Scientist: The target's only phenylalanine sits near its C-terminus, among leucines, an isoleucine and acidic residues. The protein is an HTH merR-type domain-containing protein from Priestia endophytica, possibly just one domain of it.

Target: MSKNYTMKELVEQYNVSEDTLRYYEKIELLPPVDRKANGHRVYKEVHKETLKMIKCLKKTGMSLQQYLQALNVQLTENELHELDHIFDQNNG

Starting 90-residue minibinder: SSKFVDFLEFILDPKNIEKGVDKLFEKYRNYLRMIDEGADKSKVKLMGRAVLLAVTMSLHLAKLHGFDEYAEKLAELESAVKAANEAVNQ

The predicted pose of the binder on its target:
Amino acid sequence: MSKNYTMKELVEQYNVSEDTLRYYEKIELLPPVDRKANGHRVYKEVHKETLKMIKCLKKTGMSLQQYLQALNVQLTENELHELDHIFDQNNG
Amino acid sequence: SSKFVDFLEFILDPKNIEKGVDKLFEKYRNYLRMIDEGADKSKVKLMGRAVLLAVTMSLHLAKLHGFDEYAEKLAELESAVKAANEAVNQ
């Protein structure tokens, strides 16, 4: 069961502006964002997790460019799910 | 709730620098084990990307907070992970 979020919900939960979310989409920091028939954005769990990672990034003083270079490309929804399996093997 | 993101949140708390660095070395050893055992190449590549990201972020945290000895260890680890990633991606 996938969970969807509105722009307003992410703005409130992660204390980011709507303009910031649009900017992250424009520079492809966020995975592709789906639209409803009425044109409204549909955010998924992967977008939520990406915002959490950006919050971590801010703690380090790294630029977005440095983050993307270290990661090589942004992580997909399937890749984040696969990491839960392979990265956290020996006990959480 | 991504366990990888939870891990990042843990290691990027300055109070956890010692334990975080220990865990990063453990993840690096696990990555090397995956390579040595011939694990699926797409999974090995993904693990290398995740380890590099985590190590690089911790290195920047250590520098920001003046943890010089940890920063030195993490810089060496970052170099090792980059070399392993290059070998895997050839």
């Amino acid at each position: 069961m996938s969970k969807n979020y509105t722009m307003k919900e992410l703005v409130e939960q992660y204390n980011v502006s709507e303009d910031t979310l649009r900017y992250y989409e424009k520079i492809e920091l966020l995975p592709p964002v789906d639209r409803k028939a009425n044109g409204h954005r549909v955010y998924k769990e992967v977008h939520k997790e990406t915002l959490k990672m950006i919050k971590c990034l801010k703690k380090t003083g790294m630029s977005l460019q440095q983050y993307l270079q270290a990661l090589n490309v942004q992580l997909t929804e399937n890749e984040l799910h696969e990491l839960d399996h392979i990265f956290d093997q020996n006990n959480g | 709730s991504s366990k990888f993101v939870d891990f990042l949140e843990f290691i990027l708390d300055p109070k956890n620098i010692e334990k975080g660095v220990d865990k990063l070395f453990e993840k690096y050893r696990n990555y090397l084990r995956m390579i040595d055992e011939g694990a699926d190449k797409s999974k090995v590549k993904l693990m290398g990307r995740a380890v590099l990201l985590a190590v690089t972020m911790s290195l920047h945290l250590a520098k920001l907070h003046g943890f010089d000895e940890y920063a030195e260890k993490l810089a060496e680890l970052e170099s090792a992970v980059k070399a392993a990633n290059e070998a895997v991606n050839q």

Colleague: Every structure and binding effect here is computed; nothing has been measured. Changes are always in the binder, and each variant is compared with the parent sequence, the best design up to that point.

Scientist: How does the variant with E26L, L46V and H60F fare?

Colleague: Far worse, by prediction, with no reliable binding pose. In the parent, L46 on helix 3 lies against target E79, E82, L83 and I86, and H60 against target T60 and M62. Valine may fall short, or phenylalanine may crowd its site. E26 has no lasting contact.

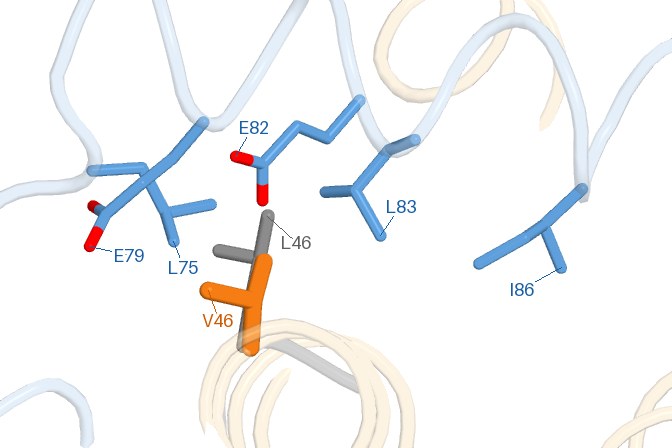
L46V near target E79, E82, L83 and I86, with the old side chain gray, the new one orange and target residues blue. Only one of the repeated predictions is pictured each time, with dashes for its possible hydrogen bonds; only those that persist from model to model count as bonds in the text.

Scientist: If the parent acquires F4Q, K43R and L61R, which way does binding move?

Colleague: Sharply downward, most likely, and the pose becomes uncertain. F4 on helix 1 nestles among target M53, L75, L83 and F87, a greasy patch that polar glutamine would suit poorly. The other changes could also contribute.

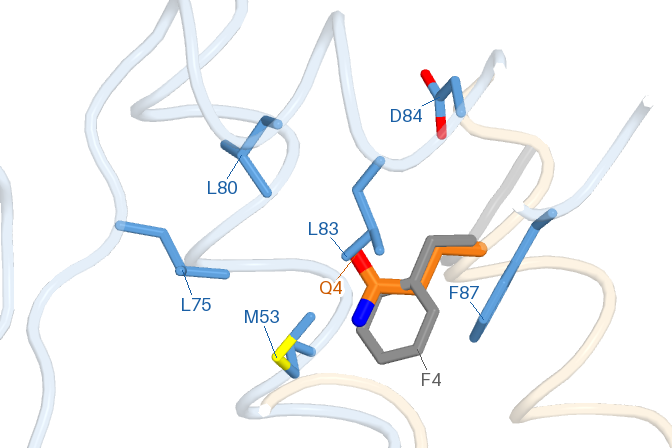
F4Q near target M53, L75, L83 and F87.

Scientist: Can I order K27N, L46I and A50E without losing binding?

Colleague: No, predicted binding drops steeply, leaving no dependable pose. A50 sits against target L83 and F87, where glutamate would probably bury a charge. Asparagine may also be too short for K27's hydrogen bond to the target F87 backbone.

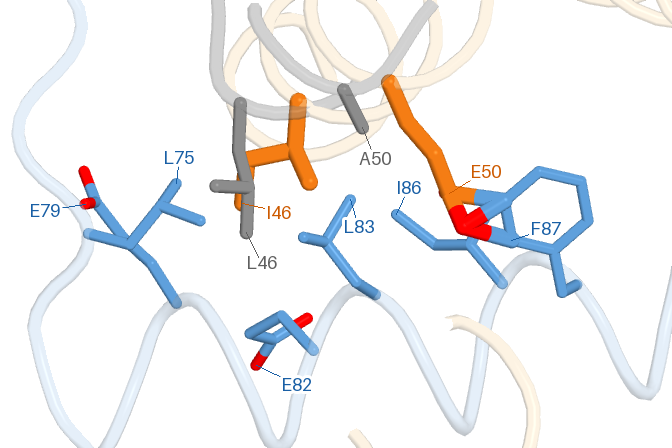
L46I and A50E near target L83, I86 and F87.

Scientist: Is K3P with H60N and L64R an improvement or a regression?

Colleague: A predicted improvement, and it becomes the parent. L64 only grazes the target, whereas arginine reaches the backbone of target K58 and K59 with hydrogen bonds. N60 keeps histidine's neighbors. Proline cannot donate K3's backbone hydrogen bond to target D84, but binder S2 and F4 now bond to that residue. The credit can't be divided.

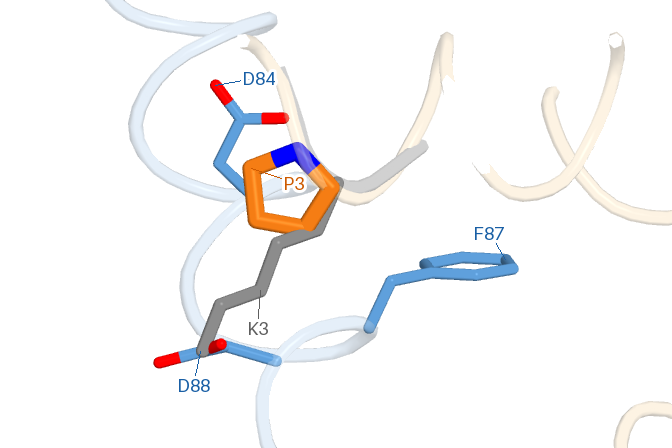
K3P near target D84, F87 and D88.

Scientist: Weaker or stronger with R49H, N60E and R64H?

Colleague: Much weaker in the model, with no trustworthy pose. R49 forms a salt bridge with target E79, and both arginines bond to the target backbone. Histidines may lack the reach, while E60 would put a charge beside target M62.

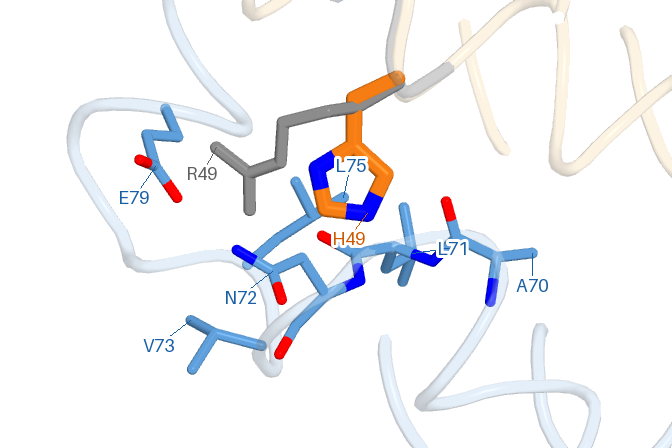
R49H laid onto the earlier design's pose, near target L71, V73 and E79.

Scientist: Suppose I introduce L8F, K43A and L61F. What happens to binding?

Colleague: It is predicted to increase, so all three carry forward. F8 meets target M53 as leucine did, and aromatic rings often pair well with methionine. F61 rests on target K59, which leucine only brushed. Position 43 is marginal before and after. Either ring might explain the gain.

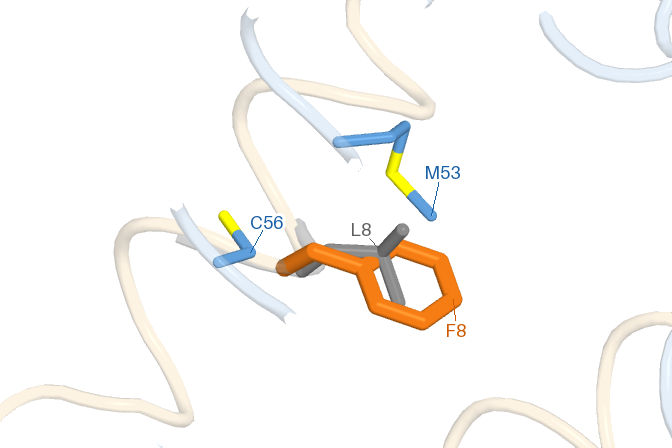
L8F near target M53 and C56.

Scientist: How does N30F with D40P and E72K compare?

Colleague: About equally, by prediction, so the parent stays. F30 on helix 2 finds target I86, where asparagine had no stable contact. Positions 40 and 72 stay off the interface. Binder D6 loses a salt bridge to target K52, perhaps offsetting the new packing.

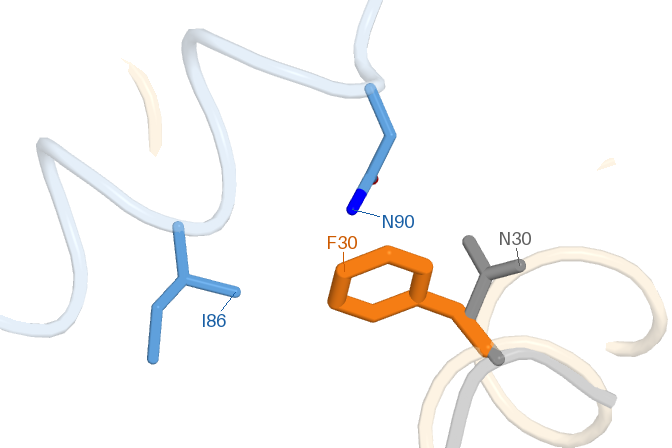
N30F near target I86 and N90.

Scientist: And if the parent acquires N30F and K41L, where does binding go?

Colleague: Upward, most likely, and this is the new parent. F30 now covers target I86 and N90, and binder K27 trades its bond to the target F87 backbone for one to N90. Position 41 has no lasting contact either way. Since N30F also appears in the previous variant, the accompanying changes seem to matter.

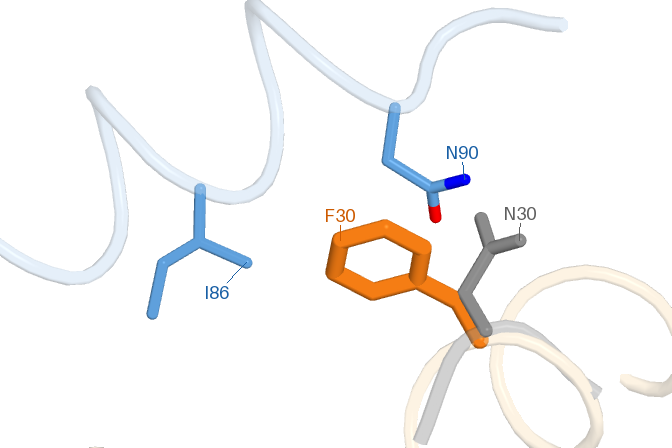
N30F beside target I86 and N90.

Scientist: Could I order P3K, L53F and R64K and keep the binding?

Colleague: No, the prediction is far worse, without a settled pose. Binder L53 fits against target Y67 and L71, where a ring may be too bulky. Changing P3 and R64 also disturbs both ends of the interface, so the cause is unclear.

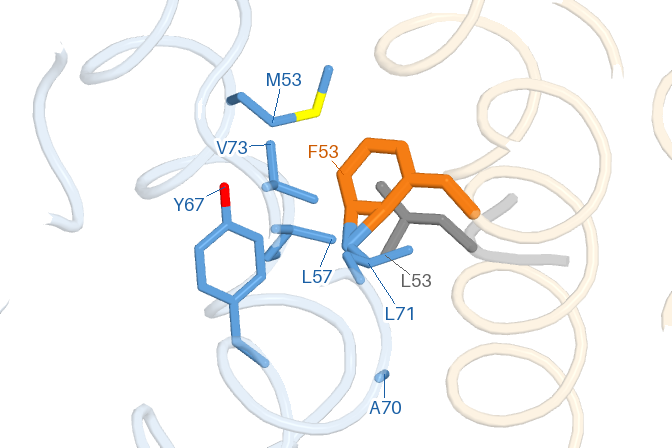
L53F near target Y67, A70 and L71.

Scientist: Improvement or regression with F8L, F30R and N60H?

Colleague: A large predicted regression. L8 still meets target M53, R30 hydrogen-bonds to target Q89 and the I86 backbone, and H60 adds a bond to target Q66, though binder K27 loses its bond to target N90. The new polar contacts may be poor compensation for the lost aromatic surfaces.

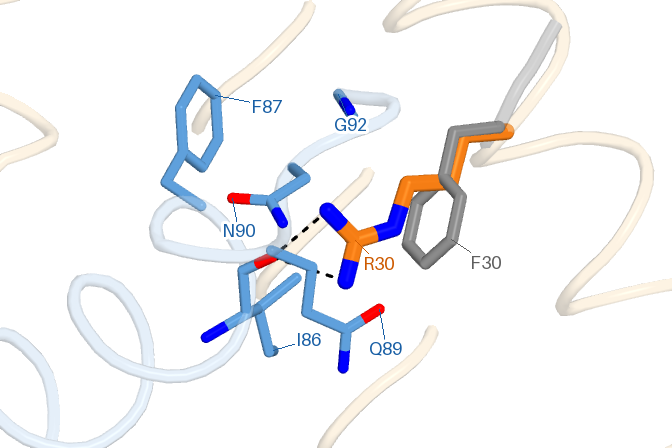
F30R near target I86, Q89 and N90.

Scientist: Is the binder with P3H and M34V weaker or stronger?

Colleague: Far weaker, as computed. H3 keeps proline's contacts with target D84 and D88 and adds a backbone hydrogen bond. V34 loses methionine's light touch on target I86, while binder F30 leaves I86 and M47 leaves target F87. That loosened packing may be the cost.

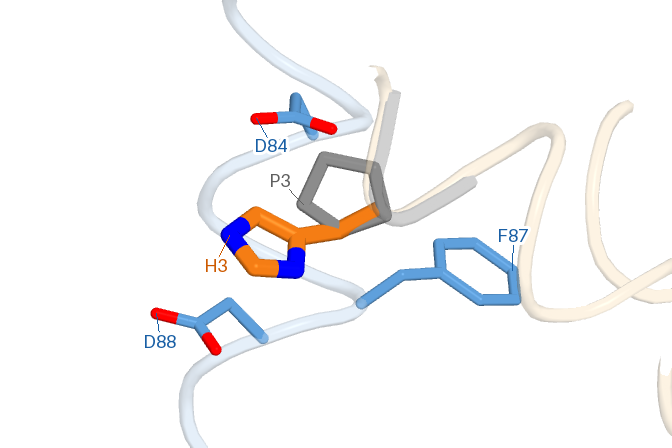
P3H near target D84, F87 and D88.

Scientist: What happens if I introduce F4E, F8L and N60H?

Colleague: Predicted binding decreases sharply, and no convincing pose remains. F4 lies among target L75, L80, L83 and F87. Glutamate would bring a charge into that hydrophobic patch, close to acidic target D84, although it isn't the only suspect.

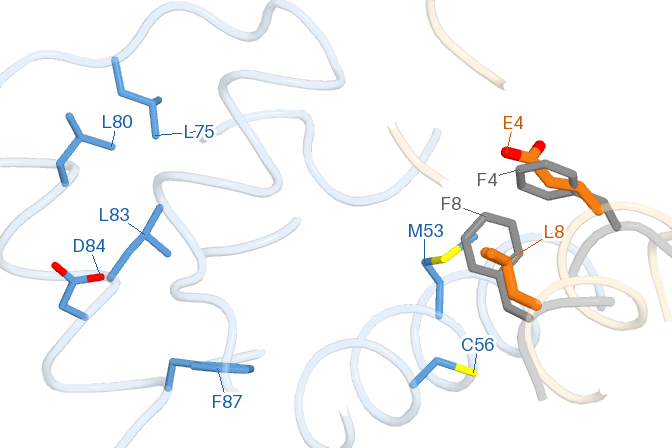
F4E and F8L near target M53, L75, L80, L83 and F87.

Scientist: How does the variant with M47F, A50W and F61Y fare?

Colleague: Far worse in the prediction, which cannot place it reliably. M47 contacts target I86 and F87, and little A50 lies against target L83. Large rings there could push the helices apart. Y61 adds a hydroxyl to the ring facing target K59.

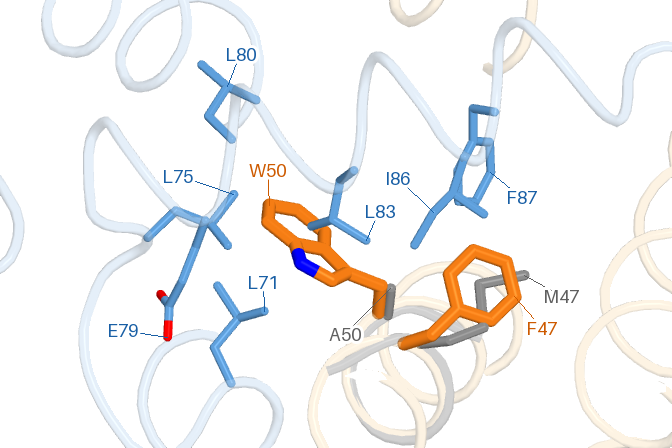
A50W and M47F laid onto the earlier design's pose, near target L83, I86 and F87.

Scientist: With L12F and L53S, which way would binding move?

Colleague: Far downward, most likely, with the pose in doubt. L12, in a loop, fits against target C56 and T60 and bonds to target K59 through the backbone; a ring might dislodge it. Serine would give up most of L53's nonpolar surface against target Y67 and L71.

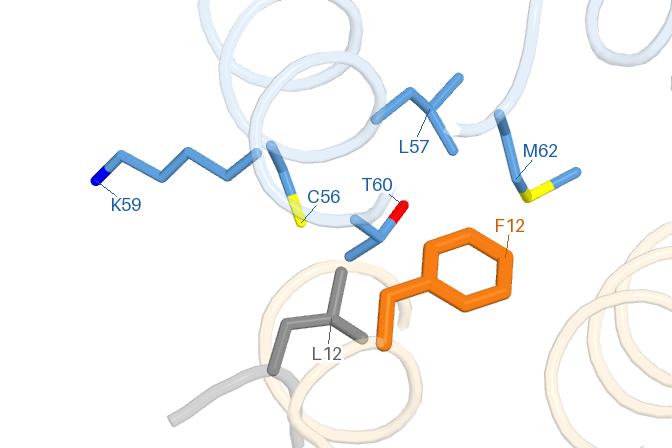
L12F near target C56, K59 and T60.

Scientist: Is it safe to order P3K with F8L?

Colleague: No, binding is expected to fall a long way. K3 gains a salt bridge with target D88, but binder S2 and F4 lose their bonds to target D84, and L8 only skims target M53. Proline and phenylalanine may together seat helix 1 better.

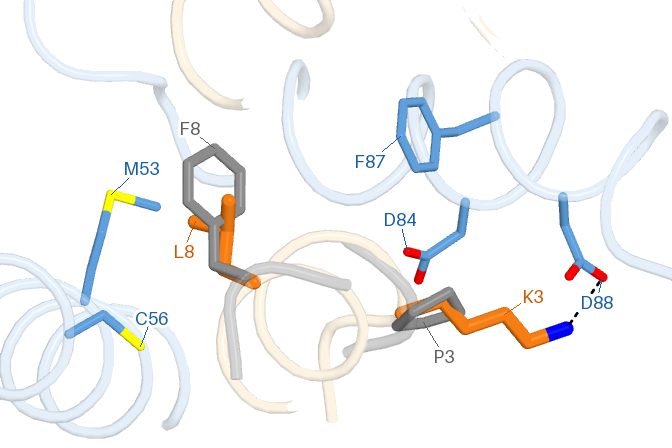
P3K and F8L near target M53, D84 and D88.

Scientist: Do F4Y, F8L and N60Q make an improvement or a regression?

Colleague: A large regression, by prediction. Y4 keeps target L83 and F87 but exchanges L75 and L80 for M53, perhaps to accommodate its hydroxyl. Q60 loses target T60, and L8 again offers target M53 a smaller side chain.

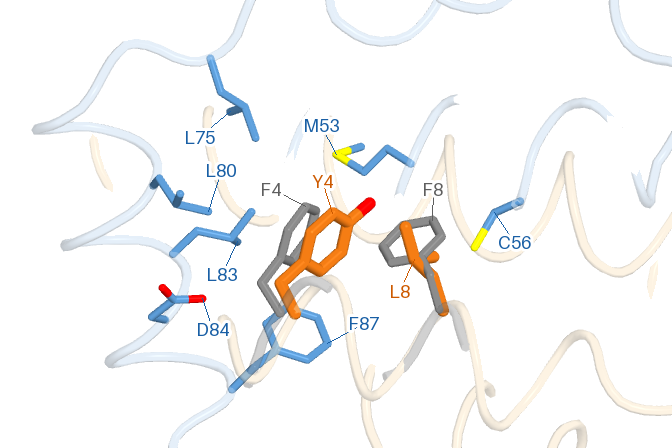
F4Y and F8L near target M53, L75, L80 and F87.

Scientist: Weaker or stronger with R49A, S58A and R64K?

Colleague: Neither, as modelled, and the parent stays. A49 gives up the salt bridge to target E79 and the bond to the target L71 backbone. K64 loses the bond to the target K58 backbone, and position 58 makes no lasting contact. Those polar links therefore look dispensable here, which weakens lost reach as an explanation for the histidine variant.

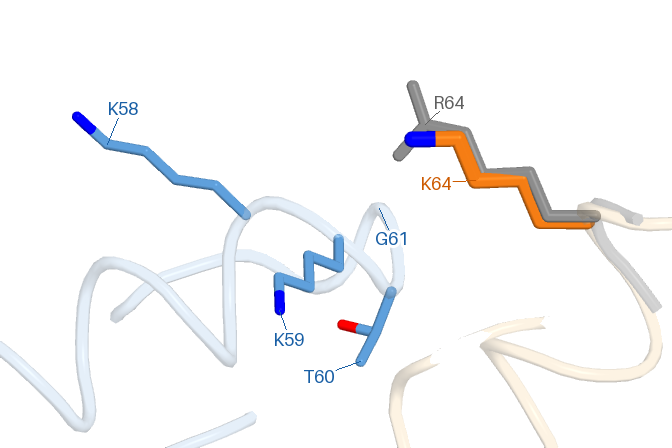
R64K near target K58, K59, T60 and G61.

Scientist: Say I introduce F8I and A43N. What does binding do?

Colleague: It decreases greatly in the model. I8 touches target C56 as well as M53, and N43 reaches target I86. However, binder F4 loses target L80 and F30 loses I86, so the other rings may be less well seated.

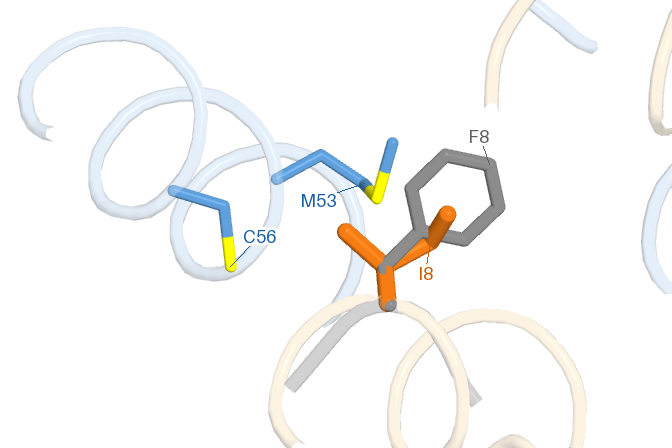
F8I near target M53 and C56.

Scientist: How does F7W with K27R and M34F fare?

Colleague: Far worse, by prediction. W7 stays on target F87, and F34 grazes target I86 as methionine did. R27 bonds to the target F87 backbone but loses lysine's bonds to N90. Binder F4 also leaves target L75, and F30 leaves I86, suggesting that extra bulk unsettles the fit.

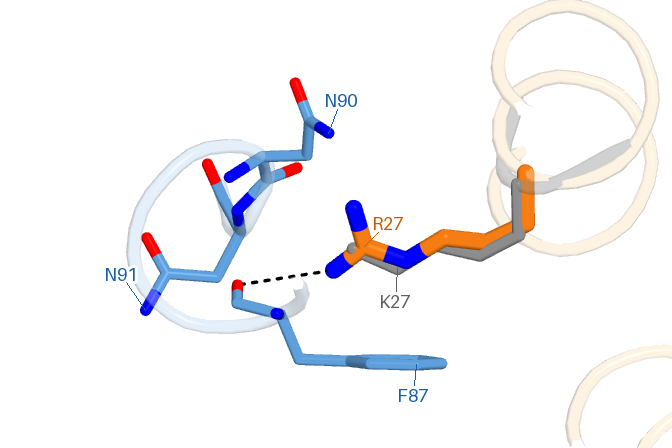
K27R near target F87 and N90.

Scientist: Which design is best overall?

Colleague: The one carrying K3P, L8F, N30F, K41L, K43A, H60N, L61F and L64R. It has a confidently modelled interface and is predicted to bind far better than the start.

Final sequence: SSPFVDFFEFILDPKNIEKGVDKLFEKYRFYLRMIDEGADLSAVKLMGRAVLLAVTMSLNFAKRHGFDEYAEKLAELESAVKAANEAVNQ

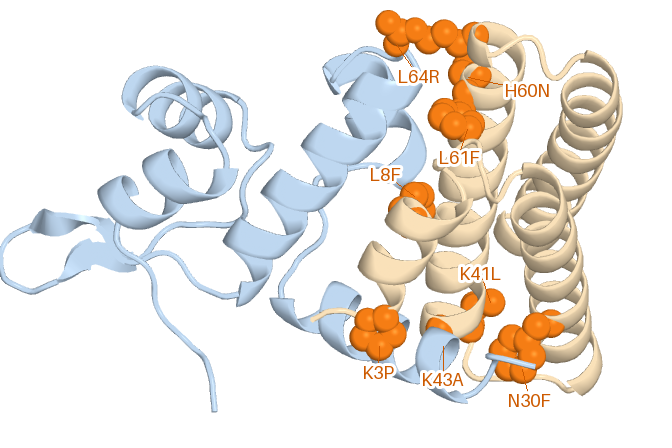
The final complex, with the target pale blue, the binder pale orange and side chains that differ from the start as orange spheres.

Scientist: So what does this target want from a binder?

Colleague: The predictions favor closely fitted hydrophobic packing, though grouped changes make each position's role an inference. Binder F4 sits among target L75, L80, L83 and F87, supported by F7, L46, M47 and a small A50. F8 covers target M53, and every variant that replaces it with leucine or isoleucine is predicted to be much worse. Medium-sized nonpolar side chains suit positions 12, 53 and 57, facing target C56, T60, M62, Y67 and L71.

At the edges, the predictions favor P3 beside target D84, F30 and K27 toward target I86 and N90, N60 against target T60 and M62, and F61 on target K59. The arginines at 49 and 64 appear optional. The models argue against polar or charged groups at 4 and 50, extra bulk in the packed center, and giving up snug nonpolar contacts for additional hydrogen bonds or salt bridges.